# Side chains at a nanobody interface with a PqqD family protein

Target, a PqqD family protein from unclassified Deltaproteobacteria: MNGNPVQVEGLEINEVVDGFIIYDSKTDRVHVLNHTAAFILQLCNGKHSIEEILEITQKAYSLPSIPEAEIREHVDRLTKEGLIRYD

Starting nanobody: QVQLQESGGGLVQAGGSLRLSCAASGRTSSIYLMGWFRQAPGTEREFVAAINVNGGTTYYADSVKGRFTISIDKAKNTVYLQMNSLKPEDTAVYYCAALRSPYDSVGITYWGQGTQVTVSS

Co-folded model of the target and the binder:
């Protein structure tokens, strides 16, 4: 709700065949993202609201309706894992 | 709670091969991904390769694709990295990593102590 999501600094993002493998040197943790989570993370650049991310994802996947619950779940997971923050 | 023991490092000439092993012990049933990172002096630790423990899906950094092969022996909780066509640029300390399933919504990453690989020109 508050601000736009933005990827935290200092992540080593490694693009792999079915998503991302990410190393965060601040926490010494490795994260694995599937294609959908990786796509959403790329949209977290501070320039898109959550509502815009929902619309962009629907269009990119040619979905008949916005899968709001699923996308919000990915965003919440990214937040809990410390990969994004809100501006 | 999970211990990782690397082995197989050493000195090898360019073009040669080495096989690294990483044995996991302790509470290993919740590990879902194992893999390798490396760090050369003066650089940040970088991803090398990983394998999904259950499905067997493998992942590789672009710099090692076609030269390195990751595999797993699930019965021994041991992951292997076969490194072929080694280059001086591959010289680094290689660290084993294991990701434990996040029952509390935040996953935990375990690291080994590292094994030195040195590739001479």

The site spans target strands carrying E12, N14, I21, Y23 and D28 to V32, a loop with V16 to D18, and nearby helical residues R77 and E81. Nanobody framework residues F37, R45 and W111 lie against target Y23, while F47 meets E12, N14 and I21. Nanobody L33, Y59, L99 and T109 add contacts from the CDR loops. Numbering is sequential along each chain, without an antibody scheme.

All structures and binding effects here are model predictions, so experiments might show something different. Each variant is compared with the parent sequence, the best design up to that point, and every replacement is in the nanobody.

## Contacts with the target's strands and loop

The first variant is L99->I, in CDR3, and it appears to impair predicted binding. Leucine rests against target V30, whereas the isoleucine variant cannot be placed on the target with confidence. Both residues are hydrophobic and equal in size, so branching closer to the backbone may be what fits poorly.

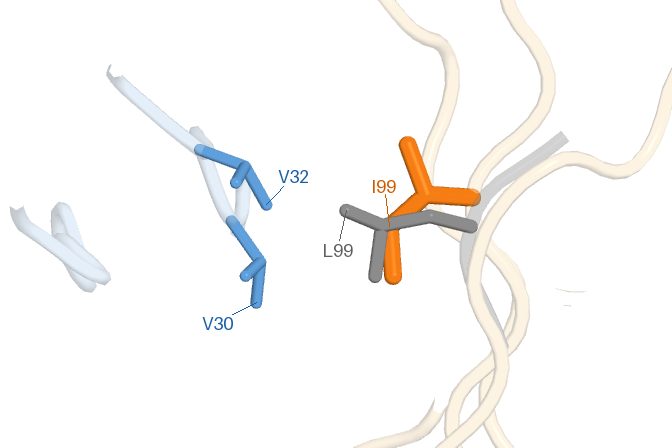
L99->I near target V30 and V32, with the old side chain gray, the new one orange and target residues blue. Throughout, dashed lines are the polar contacts of just the one model drawn; the text follows the consensus of the predictions, so the two can differ.

Y59->R, in CDR2, is likely to be highly detrimental to binding. Tyrosine lies against target V16, V17, D18 and I21 and hydrogen bonds to D18. With arginine, no reliable binding arrangement emerges. A positive charge could pair with D18, but a flexible, charged chain probably covers the hydrophobic residues less well than a ring.

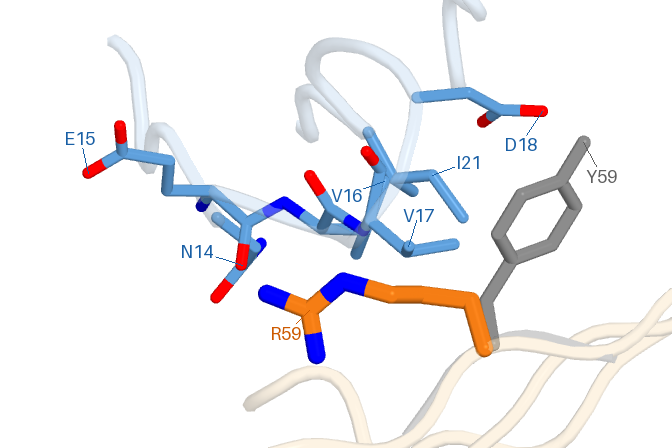
Y59->R laid onto the parent's pose, near target V16, V17, D18 and I21.

The Y59->L variant shows much poorer modeled binding, again with an uncertain position on the target. Leucine is hydrophobic but lacks tyrosine's reach, flat face and hydroxyl, which suggests that this patch needs more than a nonpolar side chain.

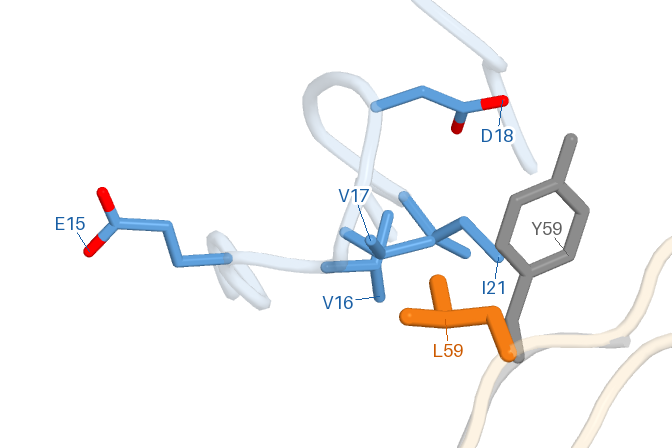
Y59->L superimposed on the parent's pose, beside target V16, V17, D18 and I21.

Predicted affinity for T109->K, in CDR3, falls sharply. Threonine sits against target V30 and hydrogen bonds to its backbone, while the lysine variant has no dependable placement. A long side chain may not fit so near the strand, and its charge could also be unwelcome beside target R29. The starting design remains the parent sequence.

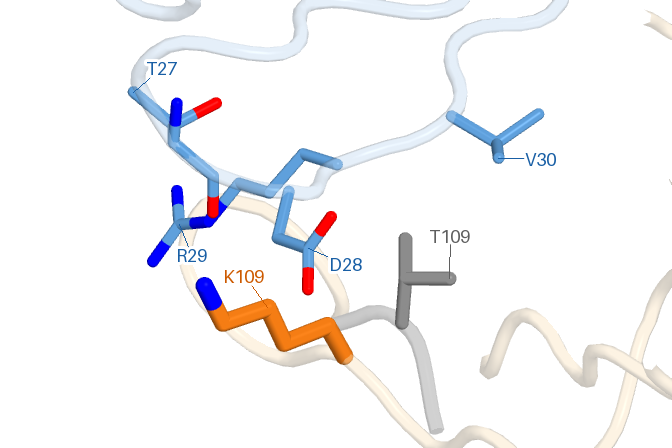
T109->K laid onto the parent's pose, near target D28, R29 and V30.

## Position 55 and the CDR3 loop beside the helix

The predicted change in binding for G55->S, in CDR2, is an increase. Neither residue makes lasting contact with the target, so contacts do not explain the gain. Serine might restrict the loop's flexibility. S55 joins the parent sequence.

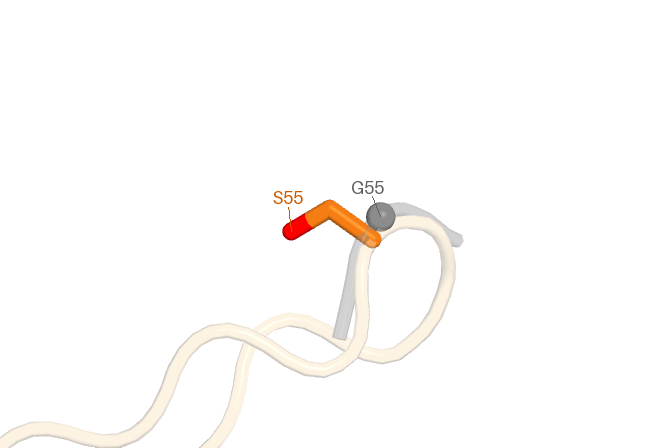
G55->S, with no target residue close enough to be drawn.

Next comes V106->R, in CDR3, which appears to weaken modeled binding. Valine leans on target K80 and E81, whereas arginine leaves them and only grazes target R29. No salt bridge to E81 appears, and the added positive charge may be poorly suited to a neighborhood containing R29 and K80. V106 stays.

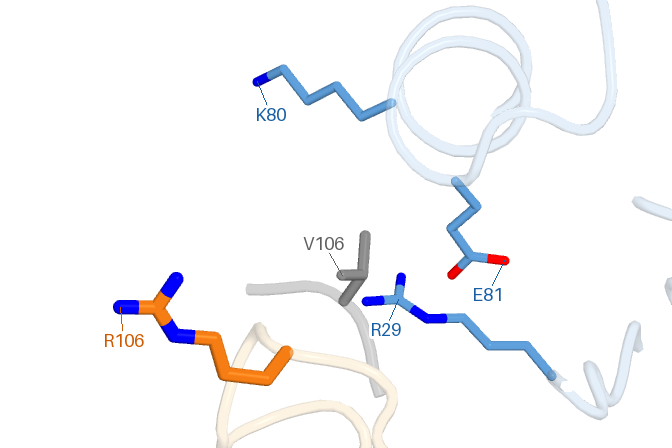
V106->R near target R29, K80 and E81.

S105->G is likely to benefit binding. Serine only brushes target K80, while glycine lightly touches R77, K80 and E81. These contacts are faint, but removing the side chain may let the loop settle closer to the helix. G105 is carried forward.

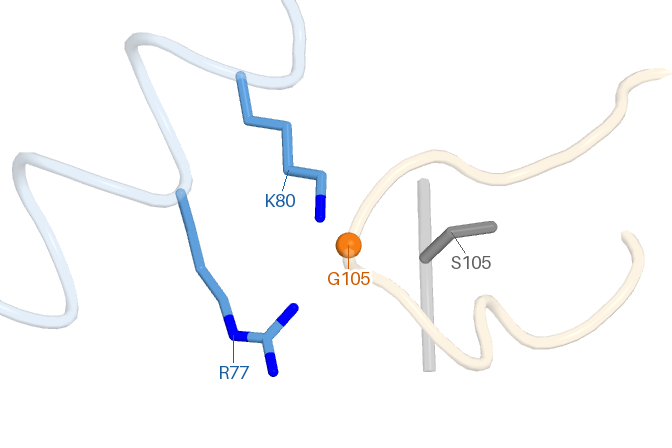
S105->G beside target R77 and K80.

The Y103->P + G107->T variant shows better predicted binding. Position 103 has no stable target contact before or after. At 107, glycine's faint touch on target R29 gives way to hydrogen bonds with target E81, through both backbone and side chain.

A hydroxyl suits an acidic partner, and proline may stiffen the loop, but the two effects cannot be separated here. Both replacements enter the parent sequence, in which the G105 backbone now also hydrogen bonds to target R77.

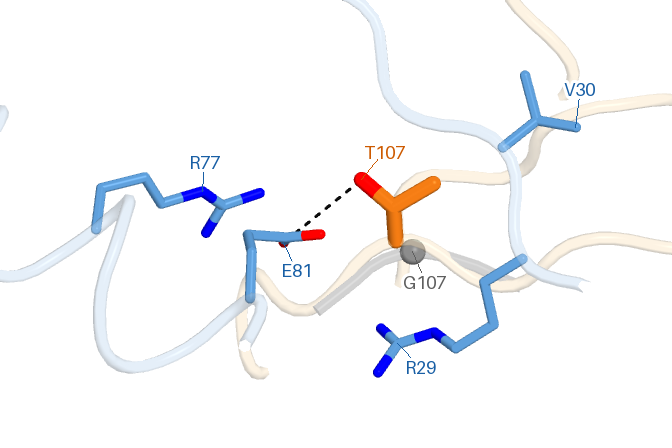
G107->T near target R29, V30, R77 and E81.

## Polar and hydrophobic contacts across the site

Predicted affinity for Y59->F goes down. Phenylalanine keeps the contacts with target V16, V17, D18 and I21 but loses the hydrogen bond to D18. Since only the hydroxyl is removed, that bond probably contributes. The loss is milder than arginine or leucine caused in an earlier parent, suggesting that the ring matters too.

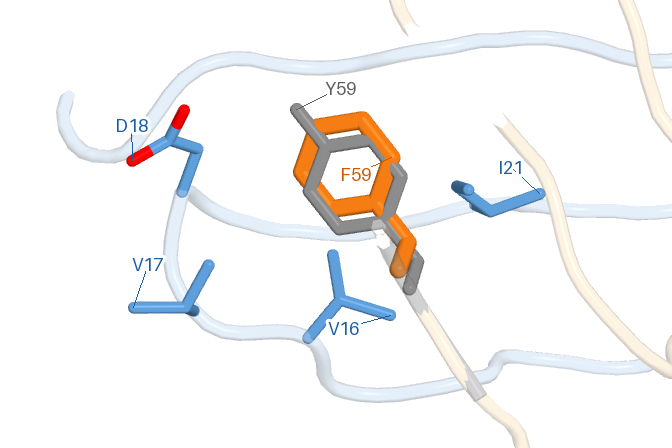
Y59->F against target V16, V17, D18 and I21.

For G105->S + T107->I, the computed change in binding is a large decrease. Position 105 loses its backbone hydrogen bond to target R77 and no longer stays in contact. Isoleucine keeps the backbone bond to target E81 but has no hydroxyl for the side-chain bond. The earlier preference for glycine at 105 suggests that serine contributes, though each replacement's share is unknown.

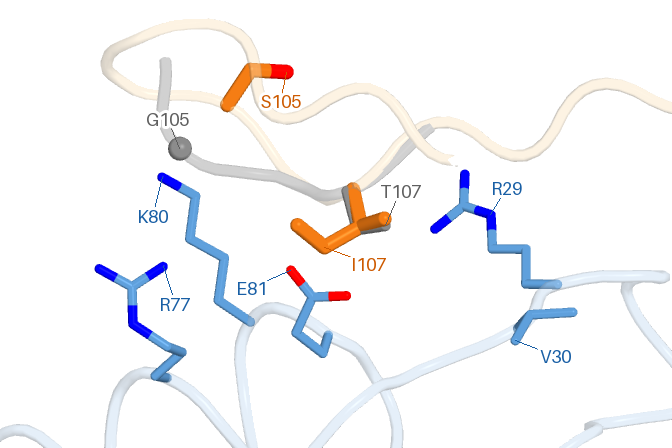
G105->S + T107->I near target R77, K80 and E81.

Combining Y59->R + T109->Y appears to impair predicted binding severely. In the parent sequence, Y59 covers the target's V16 to D18 loop, and T109 lies against target R29 and V30, bonding to the V30 backbone. The variant cannot be positioned reliably. Y59->R was already very unfavorable alone, so this pair says little about tyrosine at 109.

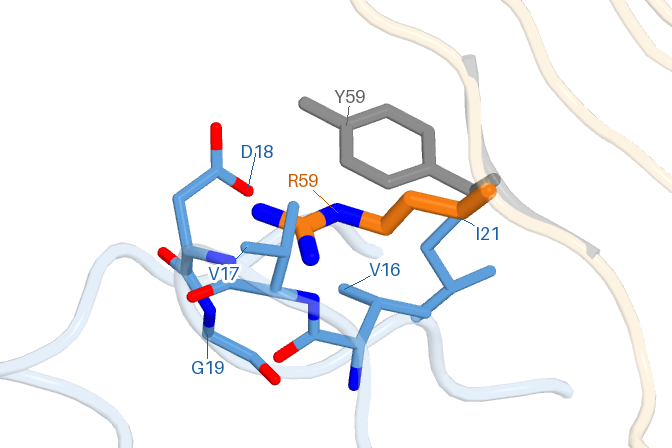
Y59->R superimposed on the parent's pose, near target V16, V17, D18 and I21.

Y59->S + L99->W is likely to be very harmful to binding, and its placement is also uncertain. Serine has a hydroxyl but no ring to cover target V16, V17 and I21, and is probably too short to reach D18. Tryptophan may crowd target V30, where leucine sat. Either replacement, or both, could be responsible.

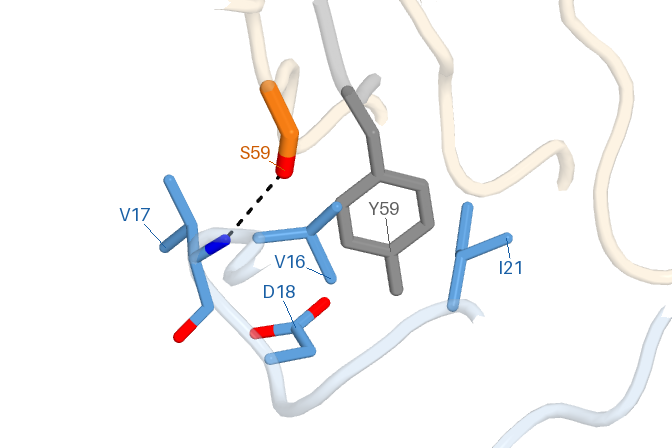
Y59->S beside target V16, V17, D18 and I21.

The Y32->F + T107->S variant shows essentially unchanged modeled binding. In CDR1, either ring at nanobody position 32 rests on target V32. Serine at 107 preserves the hydrogen bonds to target E81 and adds a backbone bond to target R29. The Y32 hydroxyl and T107 methyl both seem dispensable, although opposing effects could cancel. The parent sequence is retained.

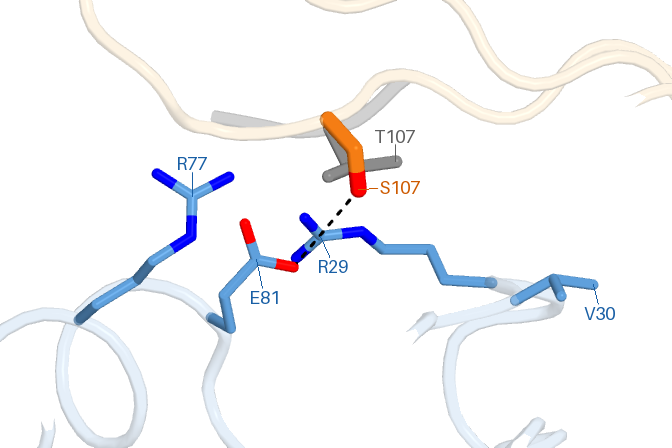
T107->S near target R29, V30, R77 and E81.

Predicted affinity for L33->D + T107->A drops steeply. In CDR1, leucine lies against target V32, which aspartate scarcely reaches. Alanine at 107 loses the hydrogen bonds to target E81 and only grazes it. A charge beside a hydrophobic residue and a missing hydroxyl are both plausible costs, and this variant cannot distinguish them.

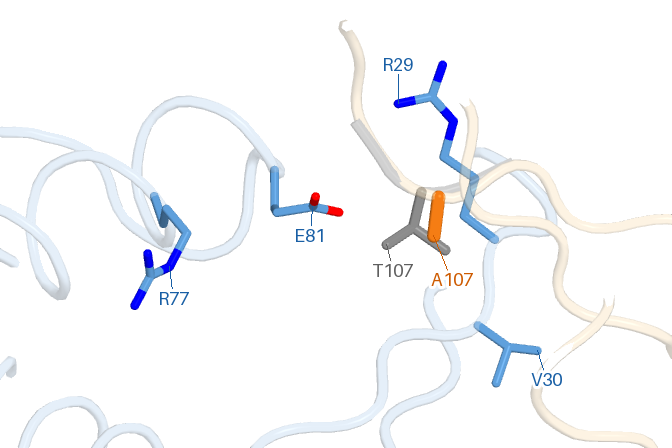
T107->A near target R29, V30, R77 and E81.

The expected change in binding for T109->Y alone is a large decrease. Threonine's close fit against target R29 and V30, with its bond to the V30 backbone, gives way to an uncertain arrangement. Tyrosine also has a hydroxyl, but at the far end of a bulky ring. Together with lysine, it suggests that this position has little room.

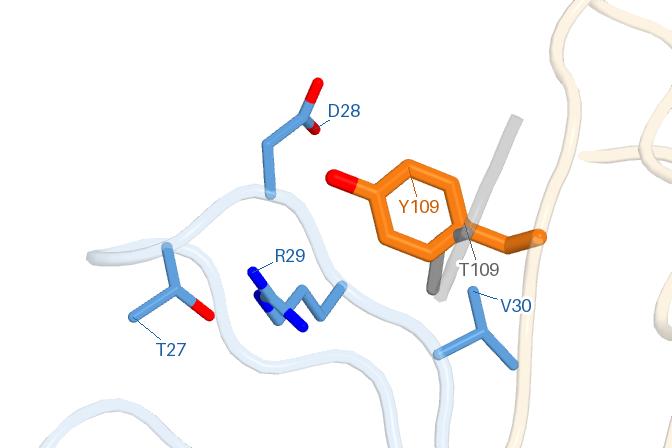
T109->Y laid onto the parent's pose, near target D28, R29 and V30.

The replacement V106->I appears to leave predicted binding about the same. In this parent sequence, valine only brushes target R29, R77 and E81, and isoleucine likewise just touches R29 and E81. So loose a contact seems to tolerate a slightly larger hydrophobic side chain. V106 is kept.

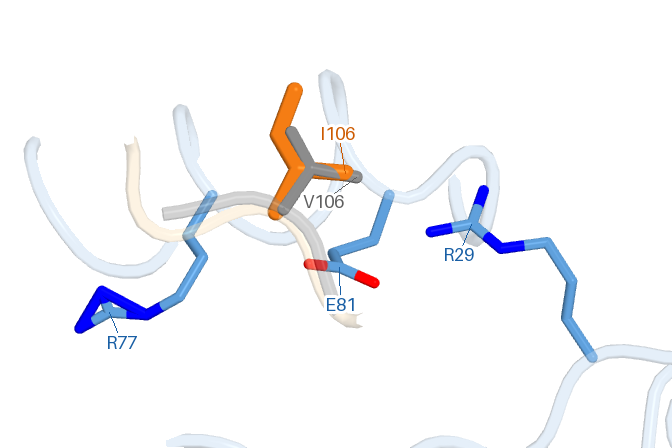
V106->I near target R29, R77 and E81.

## The interface as a whole

The best design carries G55->S + Y103->P + S105->G + G107->T. It is predicted to bind far better than the starting nanobody, with moderate confidence in the modeled interface.

Its sequence: QVQLQESGGGLVQAGGSLRLSCAASGRTSSIYLMGWFRQAPGTEREFVAAINVNSGTTYYADSVKGRFTISIDKAKNTVYLQMNSLKPEDTAVYYCAALRSPPDGVTITYWGQGTQVTVSS

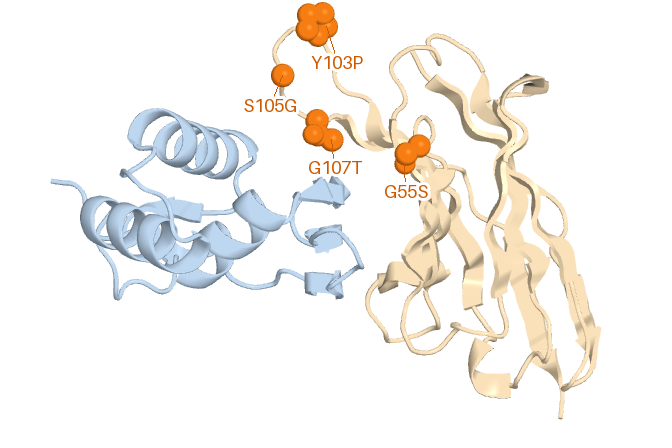
The final complex, with the target pale blue, the nanobody pale orange and side chains that differ from the start as orange spheres.

The predictions favor tyrosine at nanobody position 59, with its ring against target V16, V17 and I21 and its hydroxyl bonded to D18. Around target V30, they favor leucine at 99 and a compact threonine at 109. Target V32 is met by L33 and an aromatic residue at 32, though neither position was varied alone. Framework residues F37, R45, F47 and W111 cover the strands, and E44 hydrogen bonds to target S25, but none of these was varied.

Beside the helix, the predictions favor glycine at 105, whose backbone bonds to target R77, and a small hydroxyl residue, threonine or apparently serine, at 107 for target E81. Valine or isoleucine suits 106. Away from the target, S55 is favored, while P103 is supported only together with T107.

They disfavor replacing Y59, isoleucine at 99, long or bulky side chains at 109, and arginine at 106. Losing the hydroxyl at 107 or putting a charge at 33 also looks unfavorable, although that evidence comes only from paired replacements.